# Substitutions in a nanobody against cytidine deaminase

The surface this nanobody covers on cytidine deaminase from Eubacteriales is formed largely by loops, together with parts of helices and strands. It offers a mixture of aromatic, aliphatic and charged side chains.

Target sequence: MIKYPIKEAFEARKNAYAPYSNFKVGAALLCNDGSVYRGCNIENASYPITLCAERAALASAVSDGRRDFRAIVIVGGDDYCPPCGMCRQALSEFADSDFEIVLAKSESEVKVYKISELLPESFSLDK

Starting nanobody: EVQLVESGGGVVQPGGSLRLSCVASRIPVFRADMAWYRQTPGNQRDWLATIAMYGLTTYADSVKGRFTVSRDNAKNTVYLQMNSLRPEDTALYYCRDIINDYWGQGTLVTVSS

All structures and binding changes here are a computational model's predictions, not experimental observations. Numbering runs sequentially along each chain and follows no antibody scheme. Each mutant is compared with the baseline, the best design so far, and every substitution lies in one of the nanobody's binding loops, CDR1 to CDR3.

## R31L+Y102K

Q: The starting nanobody has no reliable placement on the target, so its contacts are unknown. What happens when Arg31 in CDR1 becomes leucine and Tyr102 in CDR3 becomes lysine?

A: The mutant ranks lower and is dropped. It cannot be placed reliably either, so no contacts explain the result.

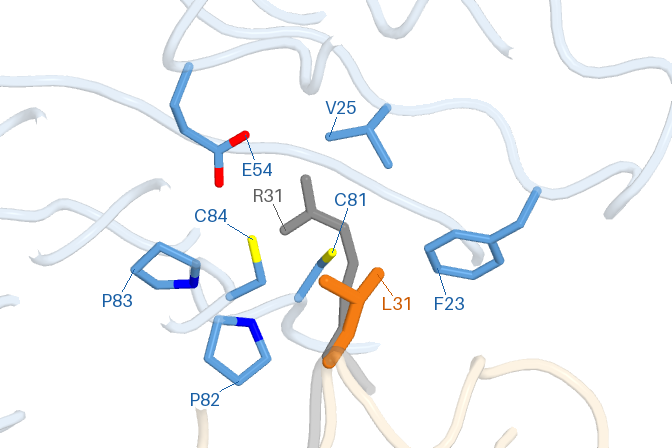
R31L near target Phe23, Glu54 and Cys84, with the old side chain gray, the new one orange and target residues blue. The close-ups each come from a single predicted structure, whose polar contacts are dashed; the discussion ignores those that don't recur across predictions.

## T50R

Q: Binder Thr50 in CDR2 likewise has no known partner. How does a long, positively charged arginine fare there?

A: The predicted effect is positive, and T50R enters the baseline. The nanobody now takes a defined position, although its Arg50 makes no consistent target contact that would explain the gain.

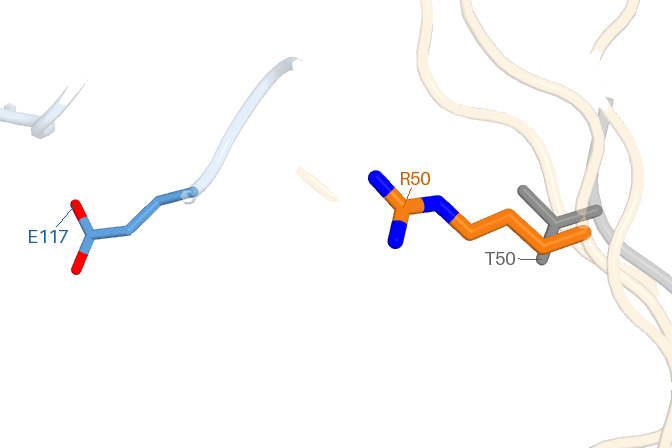
T50R with target Glu117.

## P28I

Q: Binder Pro28 in CDR1 rests against target Phe23. What does isoleucine do in its place?

A: It is expected to hurt, so proline stays. The nanobody's placement becomes uncertain, perhaps because proline's ring helps hold the loop in shape.

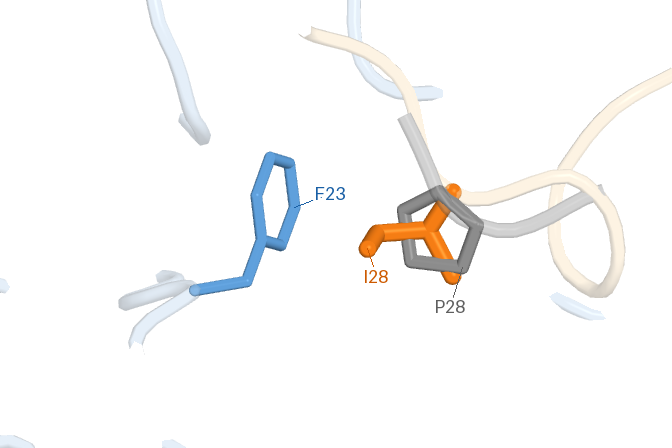
P28I beside target Phe23.

## R31W+T58N

Q: Binder Arg31 forms a salt bridge with target Glu54, hydrogen-bonds to the backbone of target Pro82, and lies against target Val25, Cys81 and Cys84. Binder Thr58 in CDR2 has no regular partner. What follows from tryptophan at 31 and asparagine at 58?

A: The modelled interaction gets much weaker, and the baseline stands. No dependable placement remains. Tryptophan cannot form the salt bridge, a likely cause, though the two substitutions are not separated.

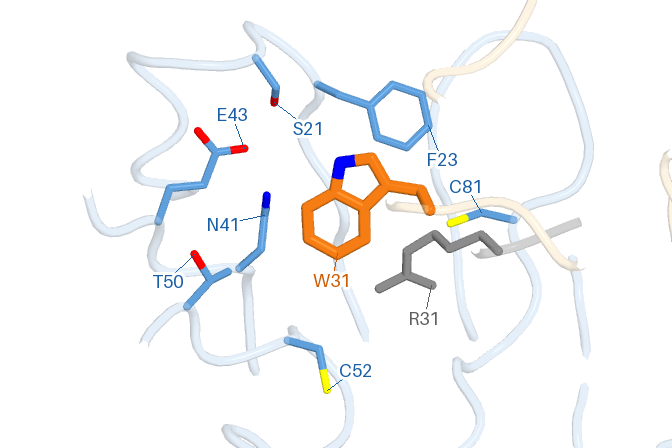
R31W among target Phe23, Cys52 and Cys81.

## M53A

Q: Binder Met53 in CDR2 touches target Gly85, Arg88 and Leu119. What comes of trimming it to alanine?

A: The substitution is predicted to be helpful and is carried forward. Binder Ala53 sits against target Cys84, the backbone of binder Arg31 gains a hydrogen bond to target Arg88, and binder Tyr54 reaches target Leu119. The smaller side chain may let its neighbours settle closer.

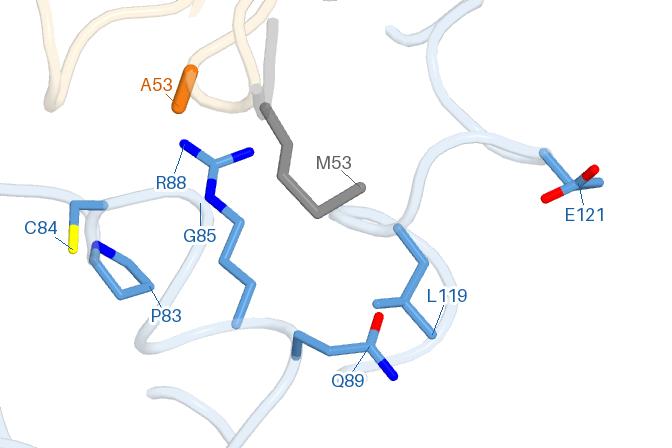
M53A with target Cys84, Gly85, Arg88 and Leu119.

## N100Y

Q: Binder Asn100 in CDR3 lies against target Tyr80 and hydrogen-bonds to its backbone. How does tyrosine compare?

A: It ranks far lower and is rejected. The complex loses its defined arrangement, plausibly because a bulky ring cannot reproduce the short amide's hydrogen bond.

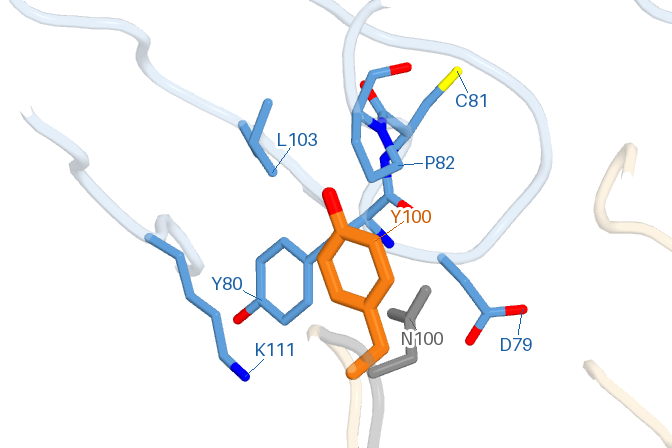
N100Y laid onto the earlier design's pose, near target Asp79, Tyr80 and Lys111.

## A53N+N100Y

Q: Binder Ala53 touches target Cys84, and binder Asn100 engages target Tyr80. What if asparagine at 53 accompanies tyrosine at 100?

A: The pair is predicted to be very harmful, and neither is kept. Again the placement is unreliable. N100Y alone gives a large drop, so this says little about asparagine at 53.

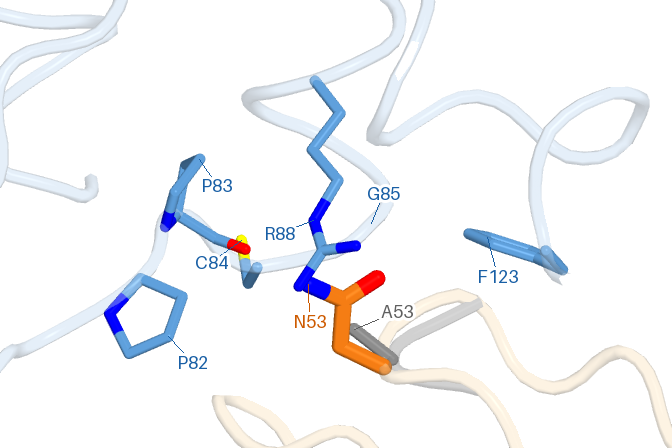
A53N laid onto the earlier design's pose, near target Cys84, Gly85 and Arg88.

## P28I with Ala53 present

Q: Binder Pro28 still meets target Phe23. How does isoleucine fare now that the baseline includes M53A?

A: The predicted effect is negative, and proline remains. Binder Ile28 does touch target Phe23, but binder Ile99 in CDR3 loses contact with target Tyr113. This suggests that proline's rigidity matters beyond its own loop.

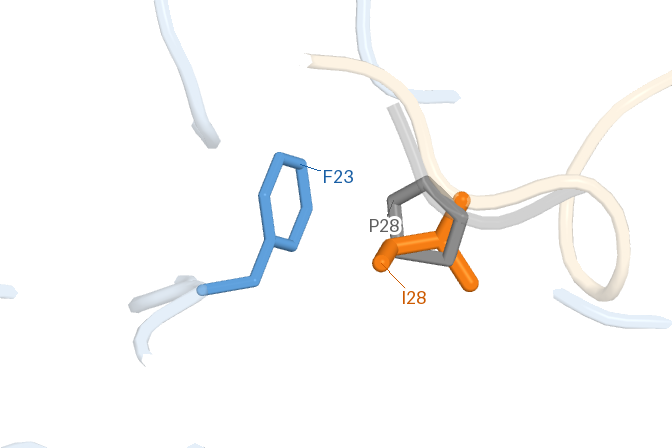
P28I and target Phe23.

## D33Q+A53D

Q: Binder Asp33 in CDR1 forms a salt bridge with target Arg88, while binder Ala53 touches target Cys84. What results from glutamine at 33 and aspartate at 53?

A: The modelled interaction gets weaker, so the baseline is unchanged. Binder Asp53 takes over the salt bridge, touches target Cys84 and Gly85, and hydrogen-bonds to the latter's backbone. Binder Gln33 bonds to the backbone of target Leu118 and meets target Phe123.

Binder Arg50 and Ile99 also gain contacts, but binder Arg31 loses its backbone bond to target Arg88. The added contacts may not repay that loss or the cost of burying a charge, and neither substitution can be singled out.

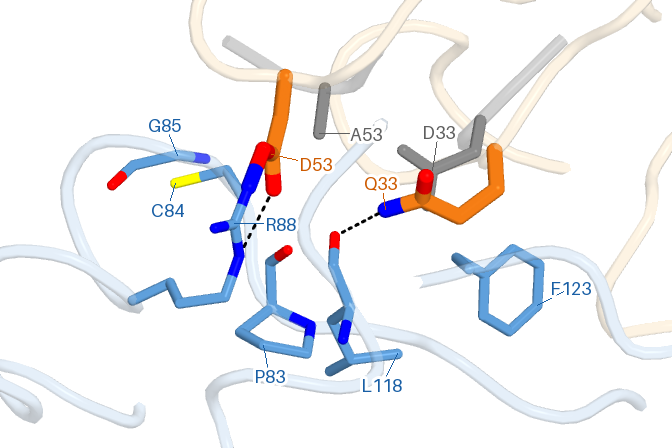
D33Q+A53D with target Gly85, Arg88, Leu118 and Phe123.

## R50H

Q: In the current baseline, binder Arg50 leans on target Phe123 and hydrogen-bonds to its backbone. What does histidine change?

A: It is predicted to be harmless but no improvement, so arginine stays. Binder His50 keeps the packing without the hydrogen bond, which suggests that the bond contributes little.

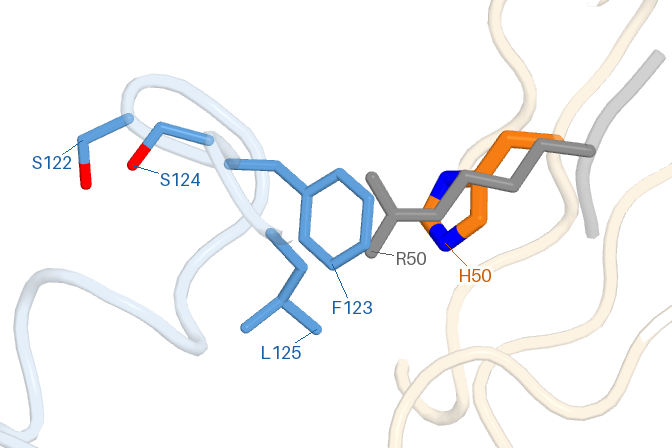
R50H near target Phe123 and Leu125.

## F30L+R31F

Q: In CDR1, binder Phe30 touches target Cys84, and binder Arg31 pairs with target Glu54 amid its other contacts. How do leucine at 30 and phenylalanine at 31 perform?

A: They are expected to hurt greatly and are discarded. The nanobody has no trustworthy placement. Losing arginine's charge and hydrogen bonding is again a plausible cause, though F30L may contribute.

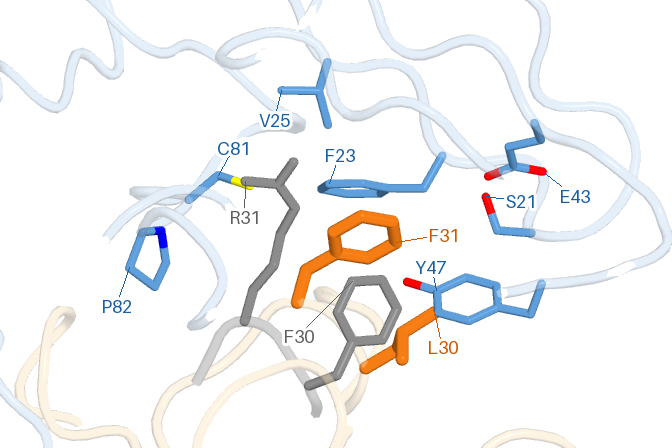
F30L+R31F with target Phe23, Val25 and Cys81.

## R26Y

Q: Binder Arg26 in CDR1 only grazes target Phe23. What is the effect of tyrosine?

A: The modelled interaction gets stronger, and this mutant becomes the baseline. Binder Tyr26 lies against target Asp79, while binder Ile27 gains contacts with target Phe23 and Cys81. The ring may seat this stretch of CDR1 more snugly.

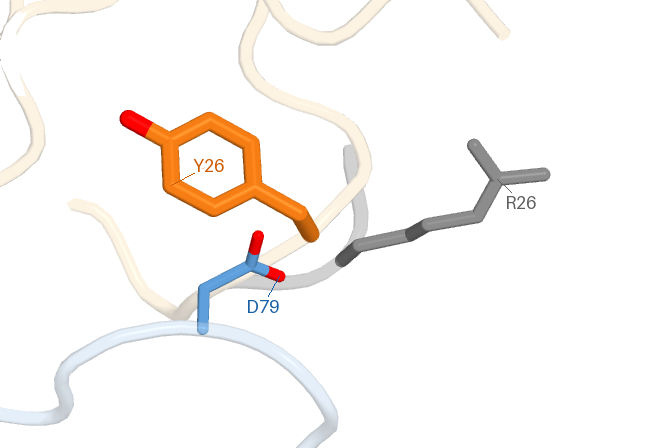
R26Y beside target Asp79.

## I99F

Q: Binder Ile99 in CDR3 nestles against target Pro82, Tyr113 and Leu125, and its backbone hydrogen-bonds to target Lys111. What happens with phenylalanine?

A: The mutant ranks lower, so isoleucine is retained. Binder Phe99 trades target Leu125 for Leu118 and keeps the other contacts. In CDR2, Ala52 gains target Pro120, but Arg50 loses its packing with target Phe123, and Tyr54 loses its contact with target Arg88 and its bond to target Gln89. The larger ring seems to shift the neighbouring loop.

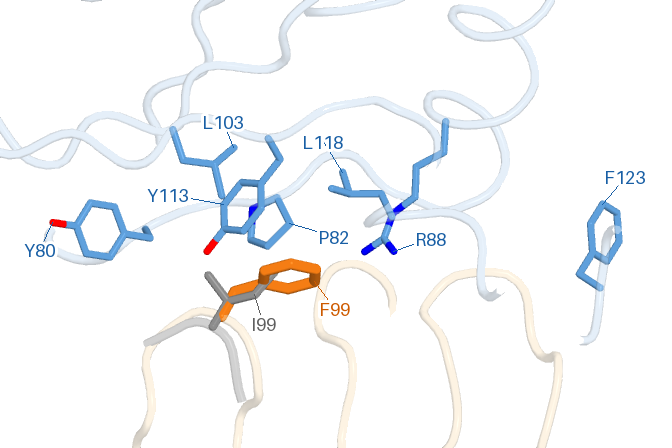
I99F among target Pro82, Tyr113 and Leu118.

## Y54T+L56A

Q: In CDR2, binder Tyr54 spans target Gly85, Arg88, Gln89, Leu119 and Pro120, with a hydrogen bond to the Gln89 backbone. Binder Leu56 touches target Pro120. What if they shrink to threonine and alanine, respectively?

A: The pair is expected to help and joins the baseline. Binder Thr54 touches only target Gly85, and binder Ala56 still meets target Pro120. The reduced contacts do not explain the gain. Less crowding is one possibility, but neither substitution is tested alone.

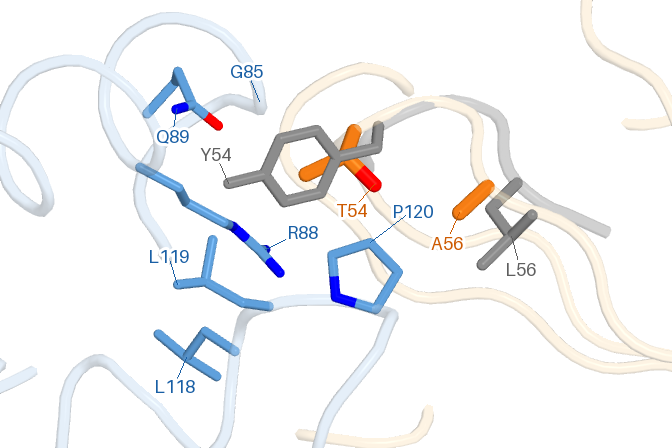
Y54T+L56A with target Gly85, Gln89 and Pro120.

## Y26V

Q: Binder Tyr26 rests on target Asp79. How does valine do there?

A: It is predicted to be harmful, and tyrosine stays. Binder Val26 touches the same residue, so the difference may lie in the broader surface of the ring.

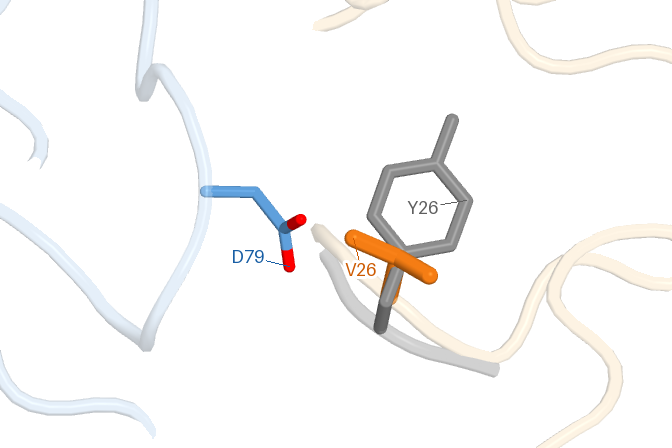
Y26V beside target Asp79.

## T58E

Q: Binder Thr58 in CDR2 makes no lasting target contact. What does a negatively charged glutamate do?

A: The predicted effect is neutral, and the baseline is kept. Binder Glu58 also finds no stable partner, which probably accounts for the tolerance.

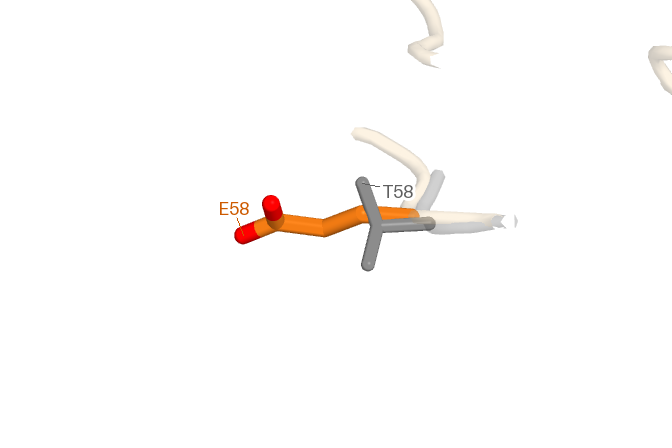
T58E, with no target residue close enough to be drawn.

## The resulting design

The best design overall carries R26Y+T50R+M53A+Y54T+L56A. It ranks far higher than the start, and its interface is predicted with confidence.

Final nanobody: EVQLVESGGGVVQPGGSLRLSCVASYIPVFRADMAWYRQTPGNQRDWLARIAATGATTYADSVKGRFTVSRDNAKNTVYLQMNSLRPEDTALYYCRDIINDYWGQGTLVTVSS

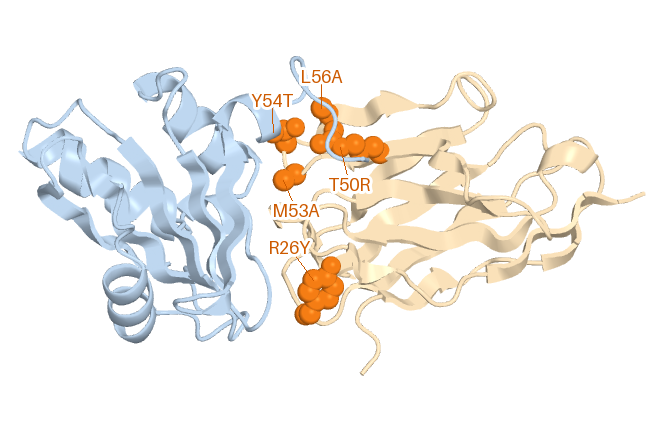
The whole final complex, with the target pale blue, the binder pale orange and side chains that differ from the start as orange spheres.

## What this target wants from a binder

In CDR1, the predictions favor arginine at binder position 31, paired with target Glu54, and aspartate at 33, paired with target Arg88, although both are only ever replaced alongside another residue. Around them, binder Tyr26, Pro28 and Phe30 lay rings against target Asp79, Phe23 and Cys84, respectively.

In CDR3, they favor aliphatic Ile99 against target Pro82 and Tyr113, and compact, polar Asn100 at the backbone of target Tyr80. Binder Ile98 adds packing with target Leu125, and binder Tyr102 hydrogen-bonds to target Asp79.

In CDR2, they favor alanine at 53, small residues at 54 and 56 taken together, and arginine or histidine at 50. Position 58 accepts threonine or glutamate.

The predictions argue against hydrophobic replacements for binder Arg31, aromatic rings at 99 or 100, isoleucine at 28 and valine at 26. They also caution against adding contacts for their own sake: beside target Gly85, the smaller side chains belong to the higher-ranking designs.